# Editing a nanobody against a Synechococcales peptidase domain protein

The target is the Peptidase S24/S26A/S26B/S26C domain-containing protein from Synechococcales.

Target sequence: MPEALPSHAPRTGAAIDLQRLLIPDPARTVLLRVGGDSMVGAGIHHGDLVVVERHPTPRDGQLVVARLADGFTLKRLRRQDQRWLLVAAHPAYPTLALGEGELWGVVTHAIRSFSP

Starting nanobody, numbered sequentially along the chain: EVQLVESGGGVVQPGGSLRLSCAASGFTSDLSFEYWYRQAAGIERELIAYILPGGITGYVDSVKGRFTISRDNSENTMYLQMNSLRAEDTGLYYCARLPVHDLTLIRPGGNNLHWGQGTLVTVSS

The predicted pose of the binder on its target:
């Protein structure tokens, strides 16, 4: 019986390239470890690593890092009228206006490691 | 304050080998994504190899099978073993490091990709 290609043979280039998938442009990327729990409703927990793309074009619904007067925060960006709002995924945190704050970066991935 | 220093570049004949080193100092994070880039004349820097914090490595096709990236965490040093060198490998080789920081430690200009000064590799007969 002819066998066109062994099904168990490895295929060069078929493996997932995690660097290309997660950090396609390291020069525009910052890696941050999350502190706190304001985004647990979005599946982002204390200790997670987030991949942040600097210099984003803002879009409604993106998970973002914002620089506010009292520090940096991780929130969901929402467009309302001509304003940007910062929405937590946890009921204990109020919705904030971006206001004079800076939209510092857009989160593209969250990575969680579990101890073996 | 942070510093990456490459060494090991030089002149080598086609088919030869070199081992590049990248010594890191001043970084406060012990977790980083680490890279080798190279820059040929008239071309932008290109990523050629990476090593993730968990030890997963990857390479661009033009160097796969010839170059090996590795890391010695006890010496805070990354390496690039280059075998079967070709004329097209000539260029300035940079190491780069993308550190992981706590969200509360963001500074202006910090947490971005950091670069070494570069080490020249010339492959000529």
């Amino acid at each position: 019986m002819p066998e066109a290609l062994p099904s168990h043979a490895p295929r060069t280039g078929a493996a997932i390239d995690l660097q290309r998938l997660l950090i396609p442009d390291p020069a525009r990327t910052v890696l941050l470890r999350v502190g706190g729990d304001s985004m647990v409703g979005a599946g982002i927990h204390h200790g997670d690593l987030v991949v942040v793309e600097r210099h984003p074009t803002p879009r409604d619904g993106q998970l973002v890092v914002a620089r506010l007067a009292d520090g940096f925060t991780l929130k969901r960006l929402r467009r309302q009228d001509q304003r940007w709002l910062l929405v937590a995924a946890h009921p204990a945190y109020p919705t904030l206006a971006l206001g004079e704050g800076e939209l510092w970066g857009v989160v593209t991935h969250a990575i969680r490691s579990f101890s073996p | 304050e942070v510093q990456l220093v490459e060494s090991g570049g030089g002149v080598v004949q086609p088919g030869g080998s070199l081992r590049l080193s990248c010594a890191a100092s001043g970084f406060t994070s012990d977790l980083s994504f680490e890279y080798w880039y190279r820059q040929a004349a008239g071309i932008e820097r290109e990523l050629i190899a990476y090593i993730l914090p968990g030890g997963i490595t990857g390479y661009v096709d033009s160097v796969k099978g010839r170059f090996t990236i590795s890391r010695d965490n006890s010496e805070n040093t990354m390496y690039l073993q280059m075998n079967s060198l070709r004329a097209e490998d000539t260029g300035l080789y940079y190491c780069a490091r993308l550190p992981v920081h706590d969200l509360t430690l963001i500074r202006p200009g910090g947490n971005n990709l950091h670069w070494g000064q570069g080490t020249l590799v010339t492959v000529s007969s």

Every structure and binding outcome here comes from prediction, and none has been measured.

## Design 1: L98E and L103M

The binder bearing L98E and L103M is predicted to fall far short of the starting nanobody, which serves as the template, the best design so far. In the template's CDR3, L98 rests against target I23, P26, T29 and L31, while binder L103 meets target L32 and F72. The variant cannot be placed reliably. Putting a charged glutamate on a largely nonpolar patch is a plausible cause, though the methionine may contribute.

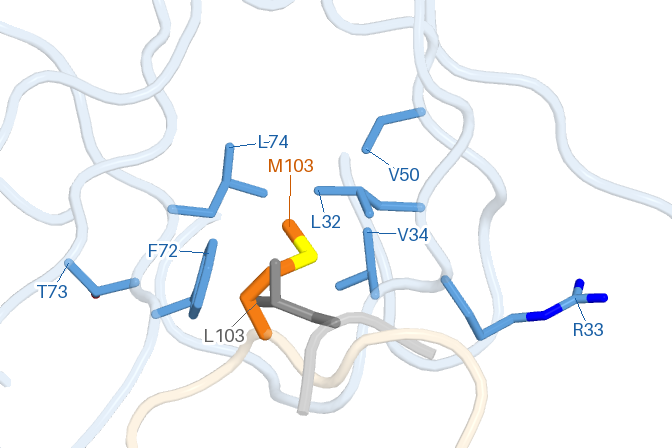
L103M near target L32, R33 and F72, with the old side chain gray, the new one orange and target residues blue. Throughout, dashed lines are the polar contacts of just the one model drawn; the description keeps to bonds found in a majority of the models.

## Design 2: Y35R and L98P

With Y35R and L98P in place, the binder is expected to hold the target far more loosely. In the template, Y35 of CDR1 hydrogen-bonds to target Q19 and lies against P26. No dependable pose emerges for the variant. Arginine gives up the aromatic ring, and proline may distort the base of CDR3 while removing leucine's packing, so either could be responsible.

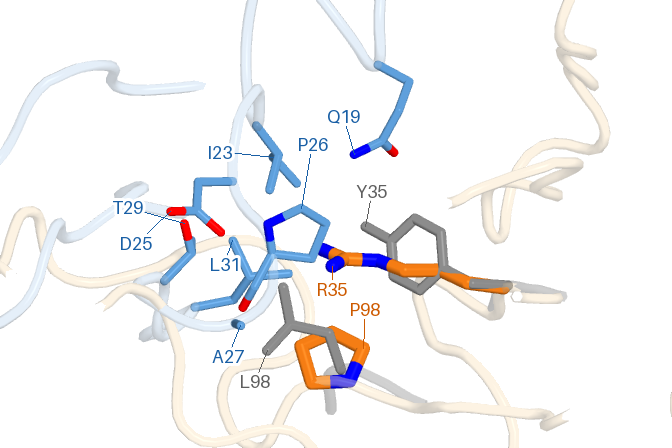
L98P and Y35R laid onto the template's pose, near target Q19, I23, P26 and L31.

## Design 3: Y35F and N112Y

Given Y35F and N112Y, the model expects greatly diminished binding. Phenylalanine keeps the ring at binder position 35 but lacks the hydroxyl that can bond to target Q19. In CDR3, tyrosine replaces an asparagine that only grazes target T29 and V30. The missing hydroxyl is a reasonable suspect, but with two edits and an uncertain pose, the cause stays open.

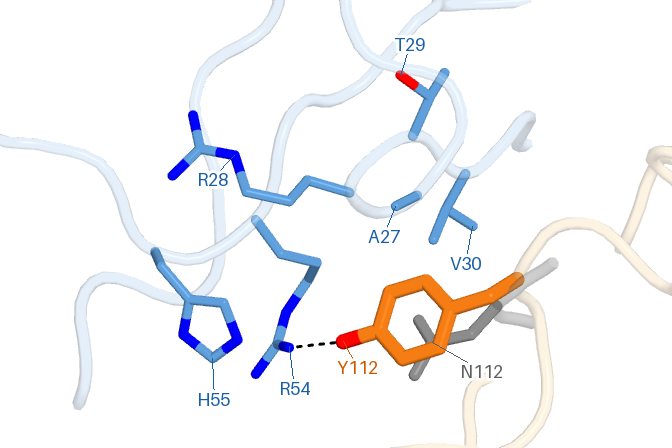
N112Y beside target T29, V30 and R54.

## Design 4: L31W and Y35G

The computed verdict on L31W and Y35G is probably a large loss in affinity. Binder L31, in CDR1, only brushes target R33, and tryptophan adds considerable bulk there. Glycine removes the whole side chain that meets target Q19 and P26. The new contacts cannot be trusted. All three replacements of binder Y35 accompany large losses, suggesting that the tyrosine matters, although none is tested alone.

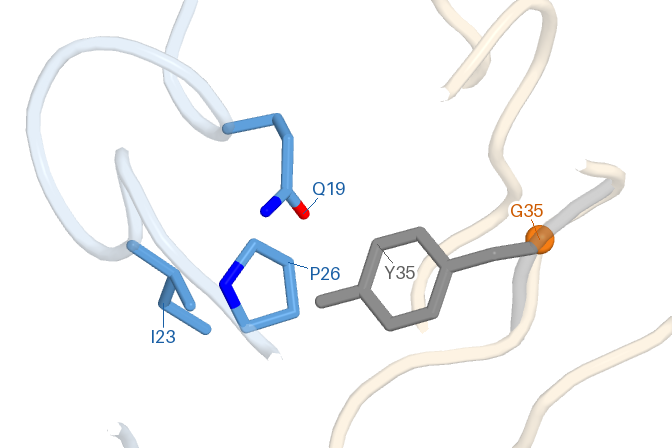
Y35G laid onto the template's pose, near target Q19, I23 and P26.

## Design 5: T104K and I106V

Predicted binding after T104K and I106V is better than that of the template. Both sit in CDR3. Binder T104 has no lasting contact, whereas the longer lysine just reaches target G35. Valine keeps isoleucine's packing against target L32, F72 and W104 with one carbon fewer. These small differences do not clearly explain the gain. Both edits enter the template.

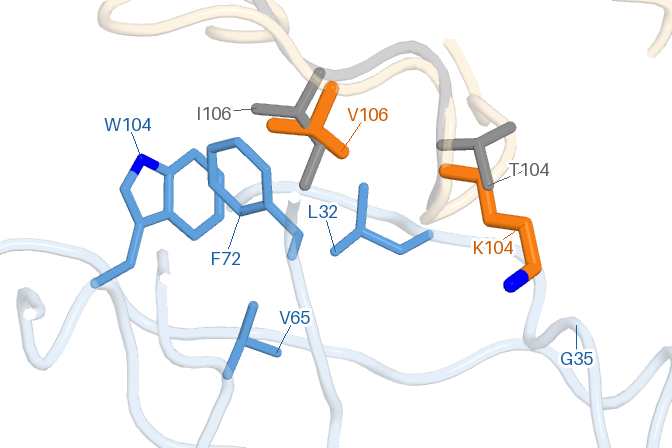
I106V and T104K with target L32, G35, F72 and W104.

## Design 6: L105R and N112F

The binder bearing L105R and N112F outperforms the template in the prediction. Neither leucine nor arginine at CDR3 position 105 holds a steady contact. Binder F112, however, settles against target V30 and W104, where asparagine only skims the surface. Elsewhere, binder P108 gains packing on target F72, and binder D102 loses its salt bridge to target R33. Covering a hydrophobic patch with an aromatic ring is the likeliest benefit, though the edits are not separated. Both carry forward.

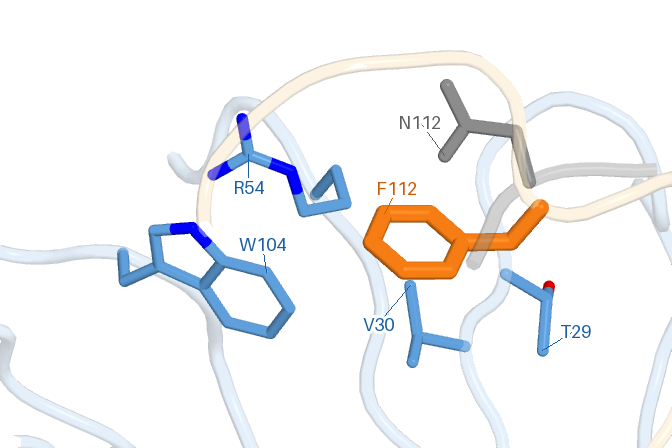
N112F beside target V30 and W104.

## Design 7: R107L and L113V

Once R107L and L113V are introduced into CDR3, the modelled binder holds the target more loosely. Position 107 grazes target F72 with either side chain, and V113 still meets target P26 and A27. Binder P108, though, loses its packing on target F72. Changing its neighbor may shift the loop, or the shorter valine may fit less snugly. The template stays as it is.

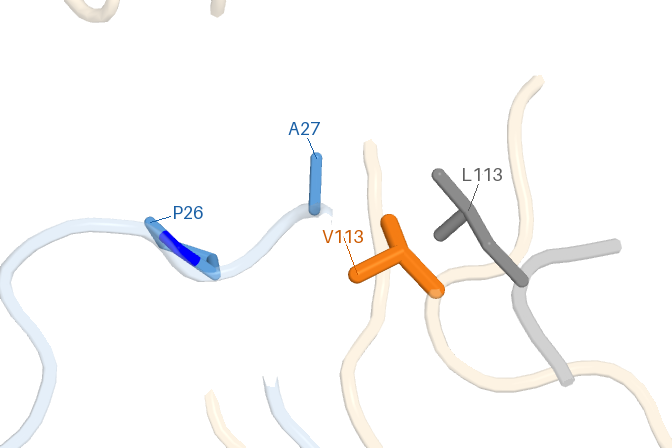
L113V beside target P26 and A27.

## Design 8: L52Y and L103H

Given L52Y and L103H, the model expects much weaker binding. In CDR2, position 52 trades packing on target L18 for a hydrogen bond to Q19. Binder L103 lies against target V65 and F72 and shares a backbone hydrogen bond with R33, whereas histidine keeps only a faint contact with R33. The pose shifts, and binder Y50 loses its bond to target D17. Larger, more polar rings may suit these nonpolar sites poorly. Neither edit is kept.

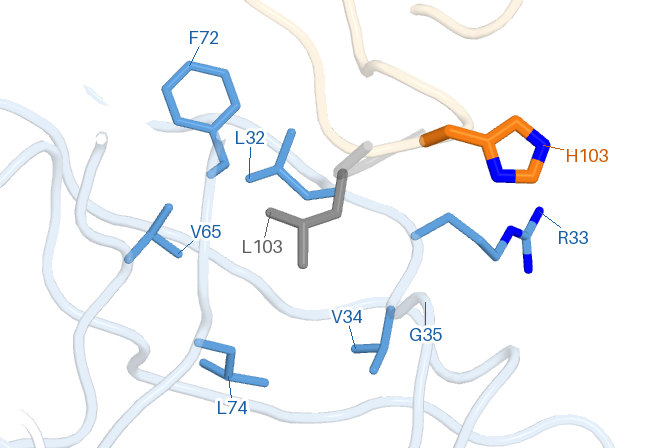
L103H among target R33, V65 and F72.

## Design 9: L31I and H101L

The prediction for L31I and H101L is probably no real difference in affinity. Binder position 31 still only brushes target R33. In CDR3, position 101 keeps its backbone hydrogen bonds to the backbone of target L31 and R33. Main-chain pairing can survive a change of side chain, which probably explains the tolerance. The template is unchanged.

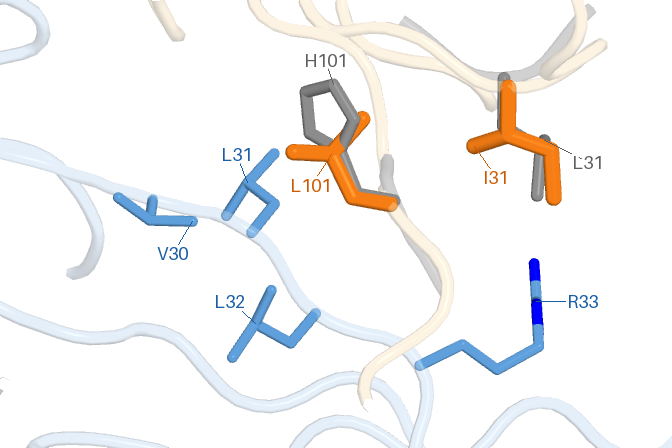
Binder edits H101L and L31I near target L31, L32 and R33.

## Design 10: I56F and F112W

Computed binding after I56F and F112W is on par with that of the template. CDR2 position 56 remains at the fringe of target L18. Tryptophan covers target V30 and W104 as phenylalanine does, and binder L103 picks up contact with target L32. The smaller ring appears sufficient for this patch, and neither edit carries forward.

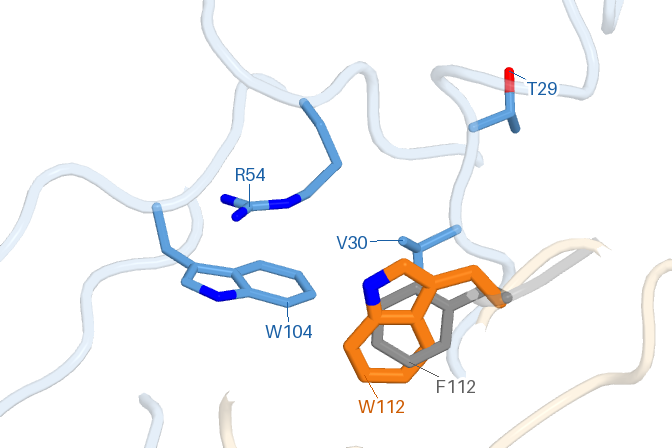
F112W beside target V30 and W104.

## Design 11: E34D and Y50T

The binder bearing E34D and Y50T is predicted to outperform the template. CDR1 position 34 has no stable contact either way. In CDR2, Y50 hydrogen-bonds to target D17 and lies against D17 and Q19, while threonine meets target I16 instead. Binder framework residue L47 now also reaches target I16, and binder I56 reaches target A15, although binder Y35 loses contact with target P26. The smaller side chain may let this target helix nestle closer, outweighing the lost hydrogen bond, but E34D could help indirectly. Both edits join the template.

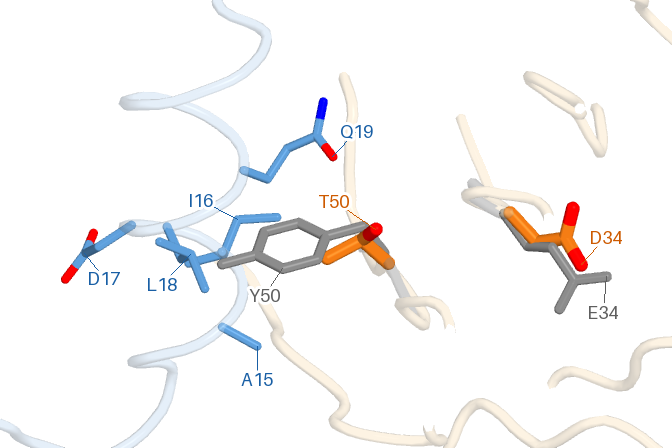
Y50T and E34D with target A15, I16, D17 and Q19.

## Design 12: D102E and F112N

With D102E and F112N in CDR3, the binder is predicted to hold the target far more loosely. Binder D102 has only a marginal contact with target R33, whereas F112 covers target V30 and W104. The variant has no reliable pose. Losing the ring is a plausible cause, consistent with design 6, but earlier templates dock with asparagine here, so the longer glutamate may share the blame. Both edits are dropped.

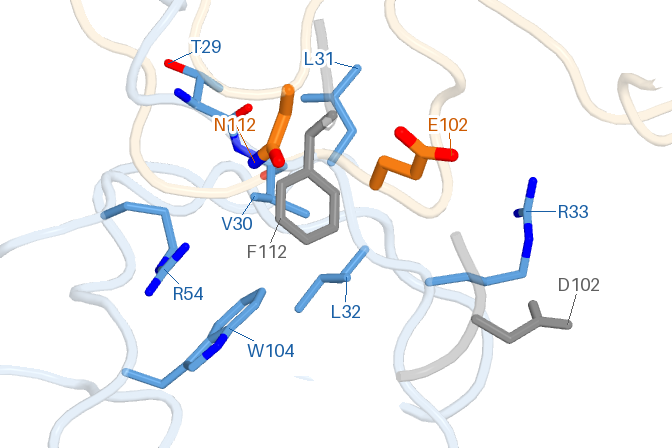
F112N and D102E laid onto the template's pose, near target V30, R33 and W104.

## Design 13: L31I and V106L

Given L31I and V106L, the model expects essentially unaltered binding. Binder I31 lightly touches target R33 and L49. Leucine at 106 keeps valine's contacts with target L32 and F72 and adds W104. Binder Y35 also regains target P26, and binder T50 bonds to target Q19. These extra contacts bring no clear predicted gain, so the template stands.

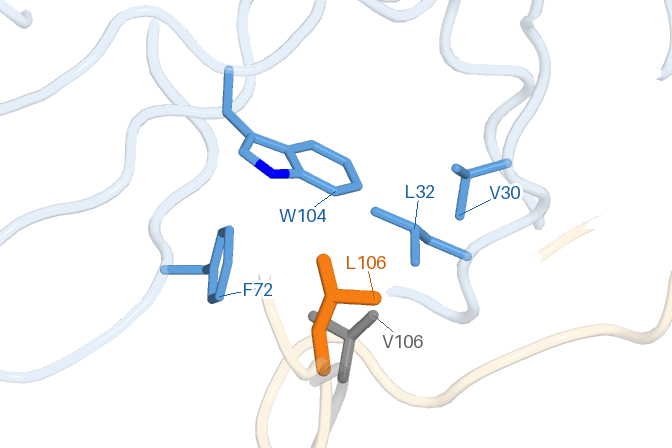
V106L beside target L32, F72 and W104.

## Design 14: F33S and V100L

The computed reading of F33S and V100L is probably a steep loss in affinity. In the template, F33 of CDR1 covers target I23 and L31, while V100 of CDR3 fits against target L31, R33 and L49. The variant's placement is uncertain. Serine would leave a hydrophobic patch uncovered, and leucine could crowd a site that fits valine. Neither edit is retained.

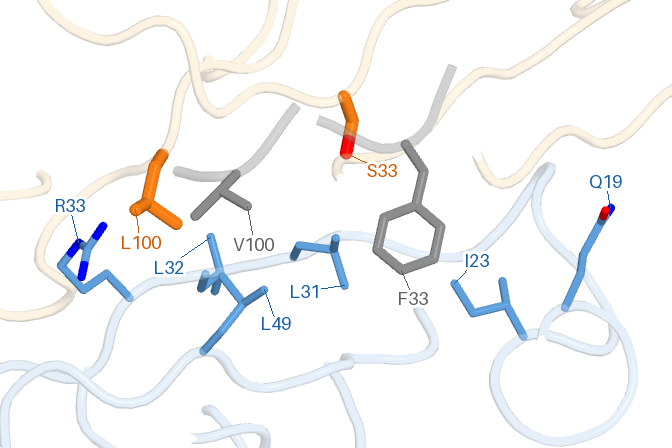
V100L and F33S near target I23, L31, R33 and L49.

## Design 15: L52Y and V100M

Predicted binding after L52Y and V100M is far worse than that of the template. Binder L52 rests on target A15 and L18 in the template, and binder V100 on target L31, R33 and L49. Both replacements are larger, and no convincing pose results. Crowding would also fit designs 8 and 14, though neither position is changed alone. The template is kept.

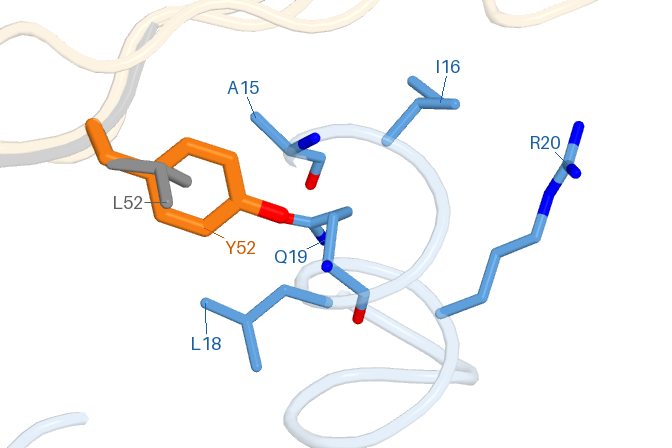
L52Y laid onto the template's pose, near target A15, L18 and Q19.

## The best design and what the target favors

Design 11 ranks highest, with predicted binding far better than that of the starting nanobody. It carries E34D, Y50T, T104K, L105R, I106V and N112F, and its interface is modelled with confidence.

Final sequence: EVQLVESGGGVVQPGGSLRLSCAASGFTSDLSFDYWYRQAAGIERELIATILPGGITGYVDSVKGRFTISRDNSENTMYLQMNSLRAEDTGLYYCARLPVHDLKRVRPGGNFLHWGQGTLVTVSS

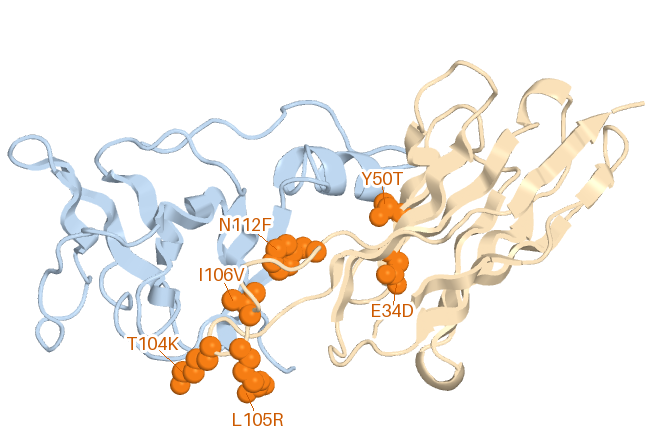
The final complex, with the target pale blue, the binder pale orange and side chains that differ from the start as orange spheres.

The predictions favor a largely hydrophobic interface built around backbone pairing of binder positions 101 and 103 with the target strand spanning L31 to R33. Binder F33, L98 and V100 supply an aromatic ring and aliphatic side chains around target I23 and L31. Target F72 is well served by leucine at binder position 103, an aliphatic residue at 106 and proline at 108, while binder L113 covers target P26 and A27.

At binder position 112, phenylalanine or tryptophan suits target V30 and W104. Along the target helix from A15 to Q19, the favored binder combination is a hydrogen-bonding tyrosine at 35, a small threonine at 50 and leucine at 52. Binder positions 31, 56 and 101 tolerate isoleucine, phenylalanine and leucine, respectively.

The predictions argue against replacing binder Y35, putting charge or proline at 98, adding bulk at 52 or 100, swapping L103 for methionine or histidine, and exchanging the rings at 33 or 112 for small polar side chains. Because every edit is tested with a partner, each of these preferences remains an inference.